Fitting an antibody to the charged surface of GspS

How can a binder grip a surface where arginines, acidic residues and small polar groups crowd together? Such groups are well served by water, and burying them pays only if suitable partners replace it. That is the problem posed by this patch of helices and loops on GspS, the type II secretion system pilot lipoprotein of Enterobacterales. All structures and binding effects here are computed, not measured.

The target: MGNKLNLLVRTTSLFLVVAMAGCQNPQLTERQKTMSLNEQYNQLASVVAATKYLKYKCSRSDLPADSVIMKTANRVAVQKGWHSLSTEELVKHSDDIYHRLTKDSTQEQIKCNDFNRQLRKFINEL

The starting antibody Fv: VH: EVQLQQSGPELVQPGASVKISCKTSGYTFNIRRRHWVKQSHGKSLEWIGGIITRTDEASYKQSFKDKATLTVDKSSSTAYMELNSLTSEDSAVYYCATHLWDYWGQGTLVTVSA VL: DILLTQSPAILSVSPGERVSFSCRASQSVSMNLHWFQQRINGSPRLLIEYASNSMSGIPSRFSGSGSGTDFTLTINSVESEDIADYYCQQTFNPPLTFGSGTKLEIK

Co-folded model of the target and the binder:
């Protein structure tokens, strides 16, 4: 149970770190440029869903409105060269992932601790 | 590495005002919010308020609403705190800190003496 | 305002001892409780965020635990460089508040 959530969180954090570095480095990797549209949606939607989990389940009342979270995710996507993403589809993917996170049997405090650690760079963009 | 550099110490008369600066530098810096904290000699830390750099929206602890004014200059990544109508109770070290509290300025000593 | 009560005010221990710092909130702060170290003449340094998440570069001898109203910072083997004041802070509800602090002394 925790391994799947931890893998998602690690994948999300790895994506965030790569996204931040790639956006500030004009020499983007070829892998980043060829990532499939589904992979782009899944990575960004995971970040959005985990950030909403912090806001609604981990009492992170300092986090902004959902629209600001989504706007930030779109900005990061553009910085990575991902120009084809639909905000409506990103919302749908993130809502699906969010529901799965709330149903995951891992203790809420463990999920909150993991997301607080892994999303620091994305939260700094909000 | 992110660094917060504060302006130097101030020795002022009662009733005066001071304006403390807090400049942020670093190669990957995105400051959403800057916090300000007061520490009187030998005492704990007291949150004064914070300001959102993108919107210039400031929030204050109620006891500081008439004492402190927070502003930002986005182009220079510098936050400011102005303290007005100073009294001896305002003598303290004042810190700025980043949104997530992981970076702090070096502190600015304000001494109010008659 | 959420009051954070730290106890004891002073901890005096020998090098190598295990010490625990207590922070109690006047109401639940969930896990939104953070620990800072402040050495003499220094700025506060964030050690632990969100009750138990150690910051990068913090020695492994530091750990945090708790949720709700009762929180603990632990140093499992105190070193002389740990002489400092230690503060808890809540970010659950504005105004943000800090505890009164615990001073760690080494015998």
């Amino acid at each position: 149970m925790g391994n799947k959530l931890n893998l998602l969180v690690r994948t999300t954090s790895l994506f965030l770190v790569v996204a931040m570095a790639g956006c500030q480095n004009p020499q983007l990797t070829e892998r980043q440029k060829t990532m499939s549209l589904n992979e782009q949606y899944n990575q960004l939607a995971s970040v959005v869903a985990a950030t909403k989990y912090l806001k609604y389940k981990c009492s992170r009342s300092d986090l902004p409105a959902d629209s600001v979270i989504m706007k930030t995710a779109n900005r990061v996507a553009v910085q990575k060269g991902w120009h084809s993403l639909s905000t409506e589809e990103l919302v749908k993917h993130s809502d699906d992932i969010y529901h799965r996170l709330t149903k995951d049997s891992t203790q809420e405090q463990i999920k909150c601790n993991d997301f607080n650690r892994q999303l620091r760079k994305f939260i700094n963009e909000l | 590495e992110v660094q917060l550099q504060q302006s130097g110490p101030e020795l002022v008369q009662p009733g005066a005002s001071v304006k403390i600066s807090c400049k942020t530098s670093g190669y990957t810096f995105n400051i959403r919010r800057r916090h300000w904290v007061k520490q009187s000699h030998g005492k704990s830390l007291e949150w004064i308020g914070g300001i959102i750099t993108r919107t210039d929206e400031a929030s204050y602890k109620q006891s500081f609403k008439d004492k402190a004014t927070l502003t930002v200059d986005k182009s220079s990544s510098t936050a400011y705190m102005e303290l007005n109508s100073l009294t001896s109770e305002d003598s303290a070290v004042y810190y700025c800190a980043t949104h997530l509290w992981d970076y702090w300025g070096q502190g600015t000593l304000v001494t109010v003496s008659a | 305002d959420i009051l954070l009560t730290q106890s004891p005010a002073i901890l005096s221990v020998s090098p190598g001892e295990r010490v625990s710092f207590s922070c109690r909130a006047s109401q639940s702060v969930s896990m939104n409780l953070h620990w800072f170290q402040q050495r003499i003449n220094g700025s506060p340094r964030l050690l632990i965020e969100y009750a138990s998440n150690s910051m990068s570069g913090i020695p492994s001898r530091f750990s945090g635990s708790g949720s709700g109203t009762d929180f603990t910072l632990t140093i499992n083997s105190v070193e002389s460089e740990d002489i400092a004041d230690y503060y808890c802070q809540q970010t659950f509800n504005p105004p943000l508040t800090f505890g009164s602090g615990t001073k760690l002394e080494i015998k």

H: and L: mark the binder's heavy and light chains, and unprefixed residues are the target's. Numbering runs sequentially along each chain, not by an antibody scheme. Each candidate is built on, and compared with, the best design so far, called the current lead.

1. Q: L:Asn53, in CDR-L2, hydrogen-bonds to Arg117 and the Asn113 backbone. Could editing asparagine 53 to leucine cost the binder some grip? A: No, the predicted grip tightens, and this becomes the current lead. Leucine packs against Asn113 and Asn116, while H:Arg32 gains a salt bridge to Glu125. Covering this helix probably pays more than hydrogen bonds that water can also supply.

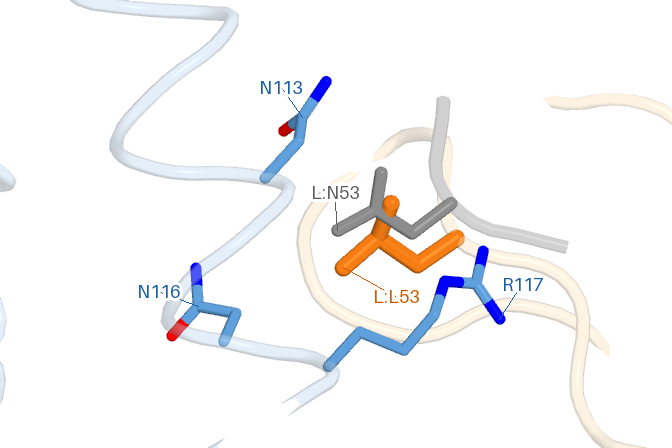
L:Asn53 to leucine beside Asn113, Asn116 and Arg117, with the old side chain gray, the new one orange and target residues blue. In every panel, a dashed line is a polar contact in that particular model; the text follows the consensus of the predictions, so the two can differ.

2. Q: H:Asp102, in CDR-H3, forms a salt bridge with Arg120. Say whether editing aspartate 102 to arginine hurts or helps binding. A: It hurts, in the prediction. The arginine finds no steady partner, the binder shifts, and H:Leu100 leaves Arg120. Replacing an attractive charge with a repulsive one is the likely cause.

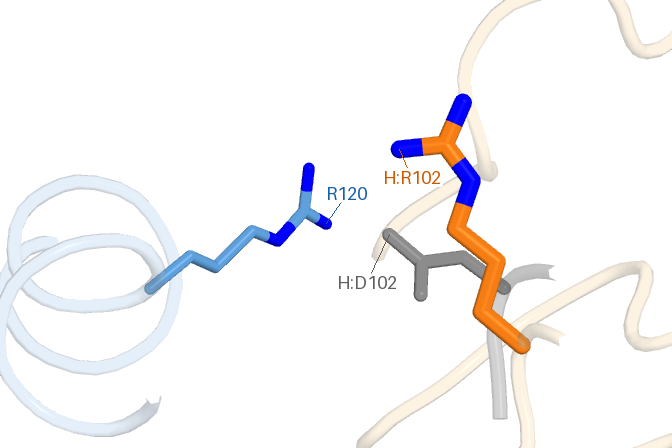
H:Asp102 to arginine, with Arg120.

3. Q: Following an edit of the same salt-bridging H:Asp102, aspartate 102 to tyrosine, how does the binder compare with the current lead? A: It is predicted to bind worse. Tyrosine only grazes Arg120, and both H:Leu100 and L:Glu49 stop packing there. A neutral ring apparently cannot stand in for the carboxylate.

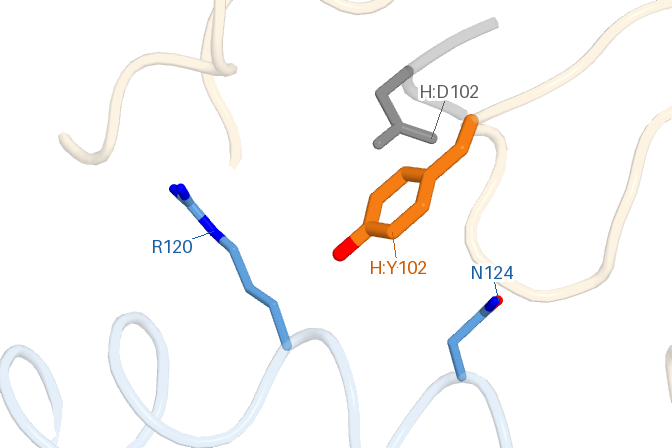
H:Asp102 to tyrosine, with Arg120 and Asn124.

4. Q: L:Ser52, in CDR-L2, just brushes Asn113. Is the serine 52 to arginine candidate predicted to be the better binder? A: No, predicted worse. Arginine reaches Gln109, but H:Arg32 trades its Glu125 salt bridge for a hydrogen bond to the Leu126 backbone. Extra positive charge may suit this arginine-rich site poorly, though the contacts do not settle the cause.

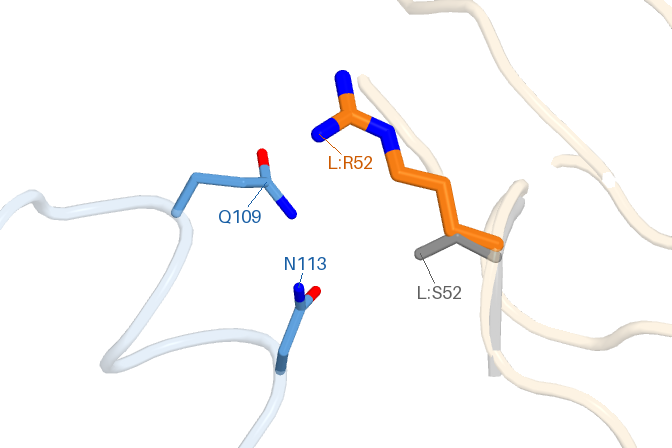
L:Ser52 to arginine, with Gln109 and Asn113.

5. Q: L:Asn32, in CDR-L1, hydrogen-bonds to the Ser59 backbone. L:Tyr50, in CDR-L2, hydrogen-bonds to Arg60 and packs against it and Asn116. With asparagine 32 to lysine and tyrosine 50 to valine, is binding tightened or loosened? A: Greatly loosened, by the look of the model, which yields no reliable binding arrangement. Lysine brings positive charge toward Arg60, and valine lacks tyrosine's reach and hydroxyl. Either could be responsible.

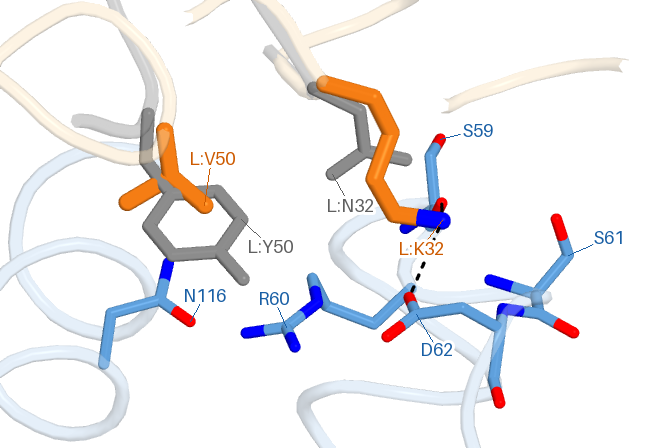
L:Asn32 to lysine and L:Tyr50 to valine, with Ser59, Arg60, Ser61, Asp62 and Asn116.

6. Q: H:Asp102 still pairs with Arg120 in the current lead. Is binding better after editing aspartate 102 to asparagine, or not? A: Not. It is predicted to be far worse, with no trustworthy placement on the target. Asparagine keeps the shape but drops the charge, so all three replacements point to a need for the negative charge. Why the gentlest one costs most is unexplained.

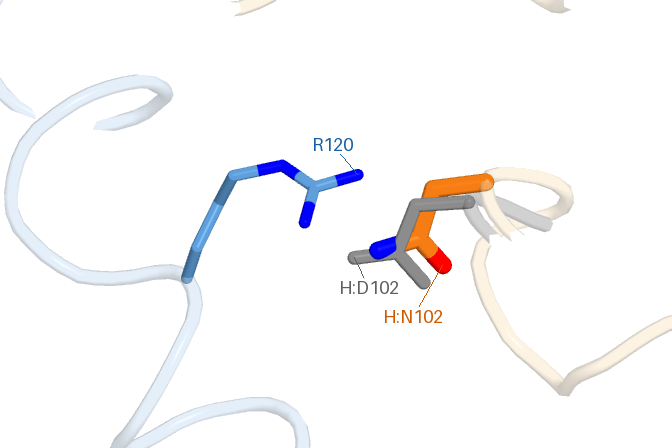
H:Asp102 to asparagine, with Arg120.

7. Q: H:Phe29, in CDR-H1, rests against Glu125, and L:Leu53 against Asn113 and Asn116. Could phenylalanine 29 to glutamate, with leucine 53 to methionine, weaken the hold? A: Yes, the modelled hold loosens. Methionine keeps leucine's contacts and adds Arg117, while the new glutamate sits close to Glu125. Repulsion between the acids is plausible, but neither edit is tested alone.

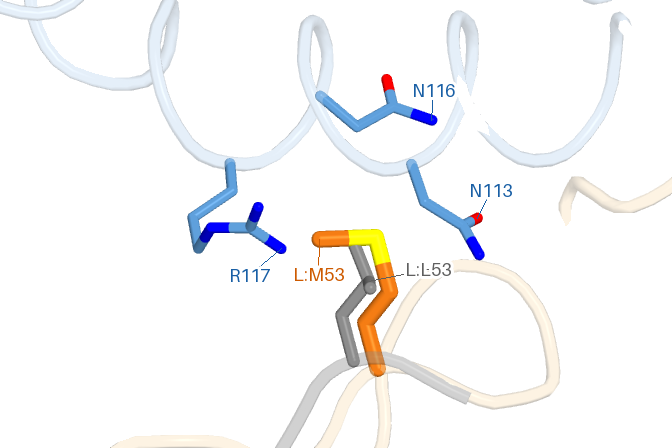
L:Leu53 to methionine, with Asn113, Asn116 and Arg117.

8. Q: H:Ile31, in CDR-H1, hardly meets Asn124, and L:Ser30, in CDR-L1, only skims Cys58 and Ser59. Say whether isoleucine 31 to leucine, with serine 30 to phenylalanine, hurts or helps. A: The pair greatly helps predicted binding, and both edits enter the current lead. Phenylalanine packs on Ser59, while leucine's contact stays marginal. L:Phe92 now packs on Ser61, and H:Leu100 gains a backbone hydrogen bond to Arg120. Fuller coverage of the target loop may explain the gain, but the credit cannot be divided.

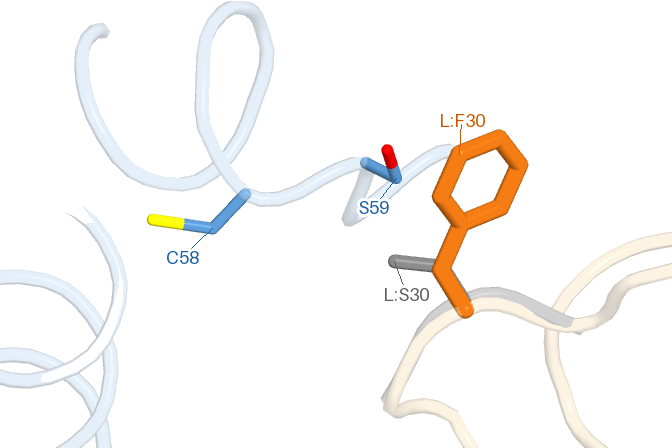
L:Ser30 to phenylalanine, with Cys58 and Ser59.

9. Q: The framework residue L:Glu49 packs against Arg120 and forms a salt bridge with it. Following glutamate 49 to aspartate, how does the binder compare with the current lead? A: Its computed binding is worse. The bridge survives but the packing goes, as does packing of H:Arg32 on Glu125 and H:Arg54 on Arg75. Side-chain length seems to matter alongside charge.

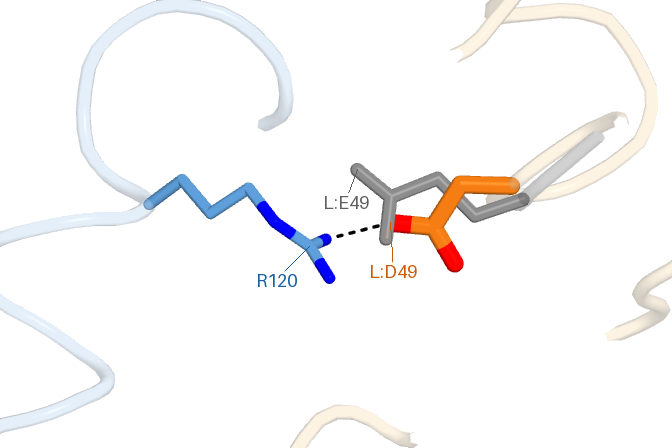
L:Glu49 to aspartate, with Arg120.

10. Q: H:Arg32, in CDR-H1, lies against Asn124, Glu125 and Leu126, hydrogen-bonding to the Leu126 backbone. H:Leu100, in CDR-H3, packs on Arg120 and Asn124, and its backbone bonds to Arg120. Is the candidate with arginine 32 to lysine and leucine 100 to tyrosine predicted to bind better? A: No, predicted far worse. The binder shifts, lysine makes only a hydrogen bond to the Asn124 backbone, and tyrosine settles on Asp62 and Ile123. The H:Asp102 salt bridge to Arg120 breaks, probably a major cost, though neither edit can be singled out.

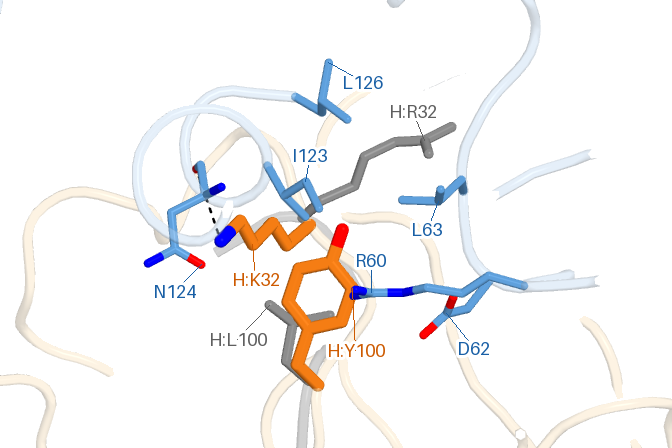
H:Arg32 to lysine and H:Leu100 to tyrosine, the old binder overlaid on the new pose, with Arg60, Asp62, Leu63, Ile123, Asn124 and Leu126.

11. Q: L:Tyr50 hydrogen-bonds to Arg60 and lies against it and Asn116. With tyrosine 50 to lysine, is binding tightened or loosened? A: Sharply loosened, the prediction suggests. Lysine still touches Arg60, but loses the hydrogen bond and the Asn116 contact, and puts two positive charges together. As candidate 5 also hints, the ring and hydroxyl seem hard to replace.

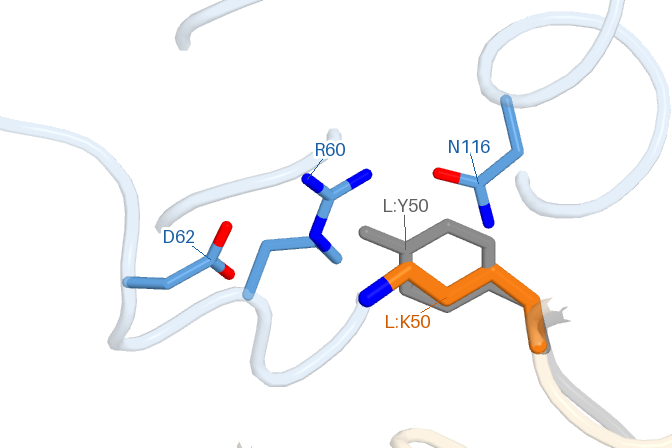
L:Tyr50 to lysine, with Arg60, Asp62 and Asn116.

12. Q: L:Met55, in CDR-L2, packs against Arg120. Is binding better after methionine 55 to tryptophan, or not? A: Not. It is expected to be worse. Tryptophan also packs against Arg120, so the contacts leave the loss unexplained.

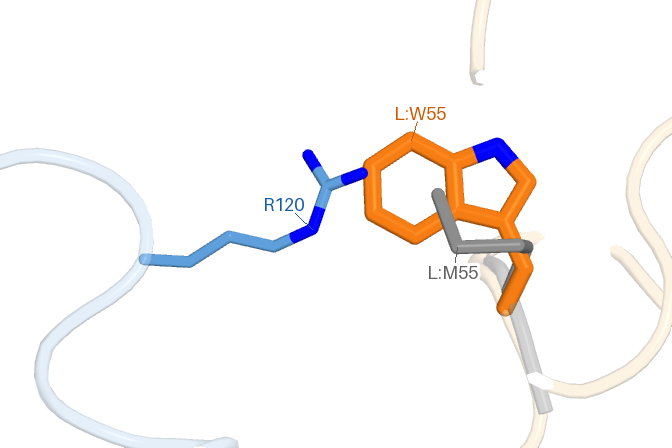
L:Met55 to tryptophan, with Arg120.

13. Q: H:Arg32 lies along the target's end, from Asn124 to Leu126, bonding to the Leu126 backbone. Could arginine 32 to tyrosine alone cost some grip? A: No, the predicted grip tightens, making this the current lead. Tyrosine packs on Pro64 and Leu126, and its backbone bonds to that of Asn124. H:Leu31 now packs on Asn124, H:Arg54 bonds to the Glu125 backbone and H:His99 to Asp62, although H:Leu100 and L:Glu49 lose some contacts. A ring probably suits the nonpolar proline and leucine better than a charged group does.

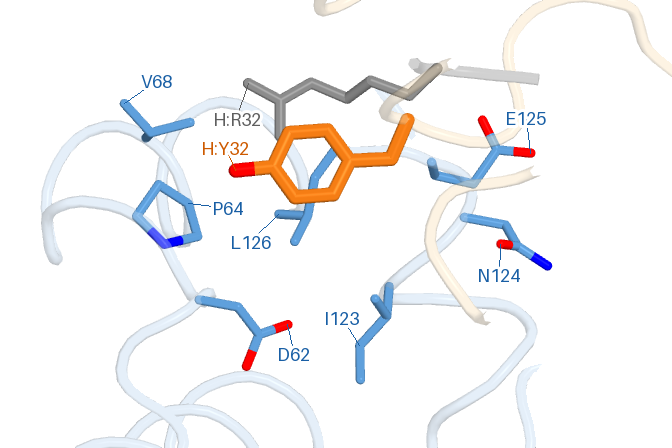
H:Arg32 to tyrosine, with Asp62, Pro64, Val68, Ile123, Asn124, Glu125 and Leu126.

14. Q: H:His99, in CDR-H3, packs against and hydrogen-bonds to Asp62, while L:Asn32 bonds to the Ser59 backbone. Say whether histidine 99 to tyrosine, with asparagine 32 to leucine, hurts or helps. A: It hurts predicted binding badly, and no dependable complex emerges. Leucine's side chain cannot hydrogen-bond, and tyrosine may be too long for histidine's place. Either or both could be at fault.

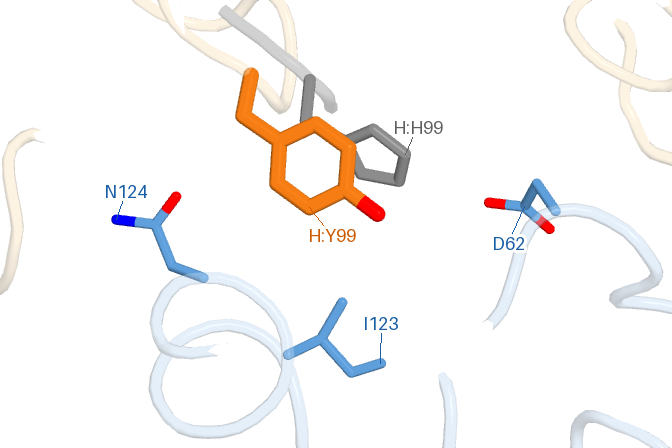
H:His99 to tyrosine, with Asp62, Ile123 and Asn124.

Candidate 13 is the best overall, carrying H:Leu31, H:Tyr32, L:Phe30 and L:Leu53. It is predicted to bind far better than the start, with a confidently modelled interface.

Its sequence: VH: EVQLQQSGPELVQPGASVKISCKTSGYTFNLYRRHWVKQSHGKSLEWIGGIITRTDEASYKQSFKDKATLTVDKSSSTAYMELNSLTSEDSAVYYCATHLWDYWGQGTLVTVSA VL: DILLTQSPAILSVSPGERVSFSCRASQSVFMNLHWFQQRINGSPRLLIEYASLSMSGIPSRFSGSGSGTDFTLTINSVESEDIADYYCQQTFNPPLTFGSGTKLEIK

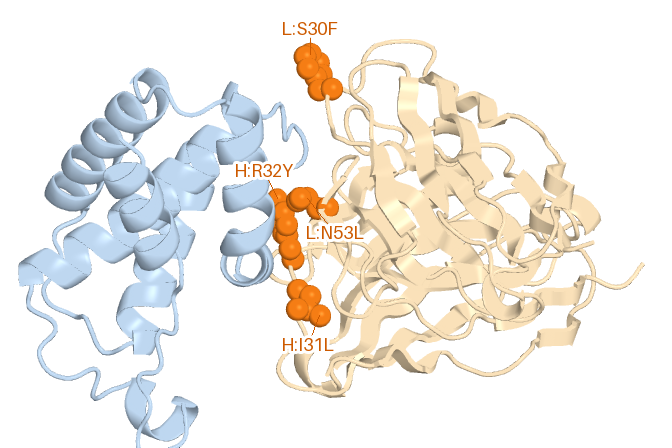
The final complex, with the target pale blue, the binder pale orange and side chains that differ from the start as orange spheres.

For this target, the predictions favor two acids at Arg120, H:Asp102 and the longer L:Glu49, with H:Leu100 packing alongside. They favor L:Tyr50 against Arg60 and Asn116, leucine at L:53 over Asn113, and an aromatic ring at H:32 against Pro64 and Leu126. L:Phe30 on Ser59 and H:Leu31 on Asn124 are supported as a pair. The hydrogen-bonding L:Asn32 and H:His99 look worth keeping, though they are changed only in double edits.

The predictions disfavor removing the charge at H:102, shortening L:49, placing tryptophan at L:55, and adding positive charge at L:50 or L:52. More tentatively, they argue against an acid at H:29, next to Glu125.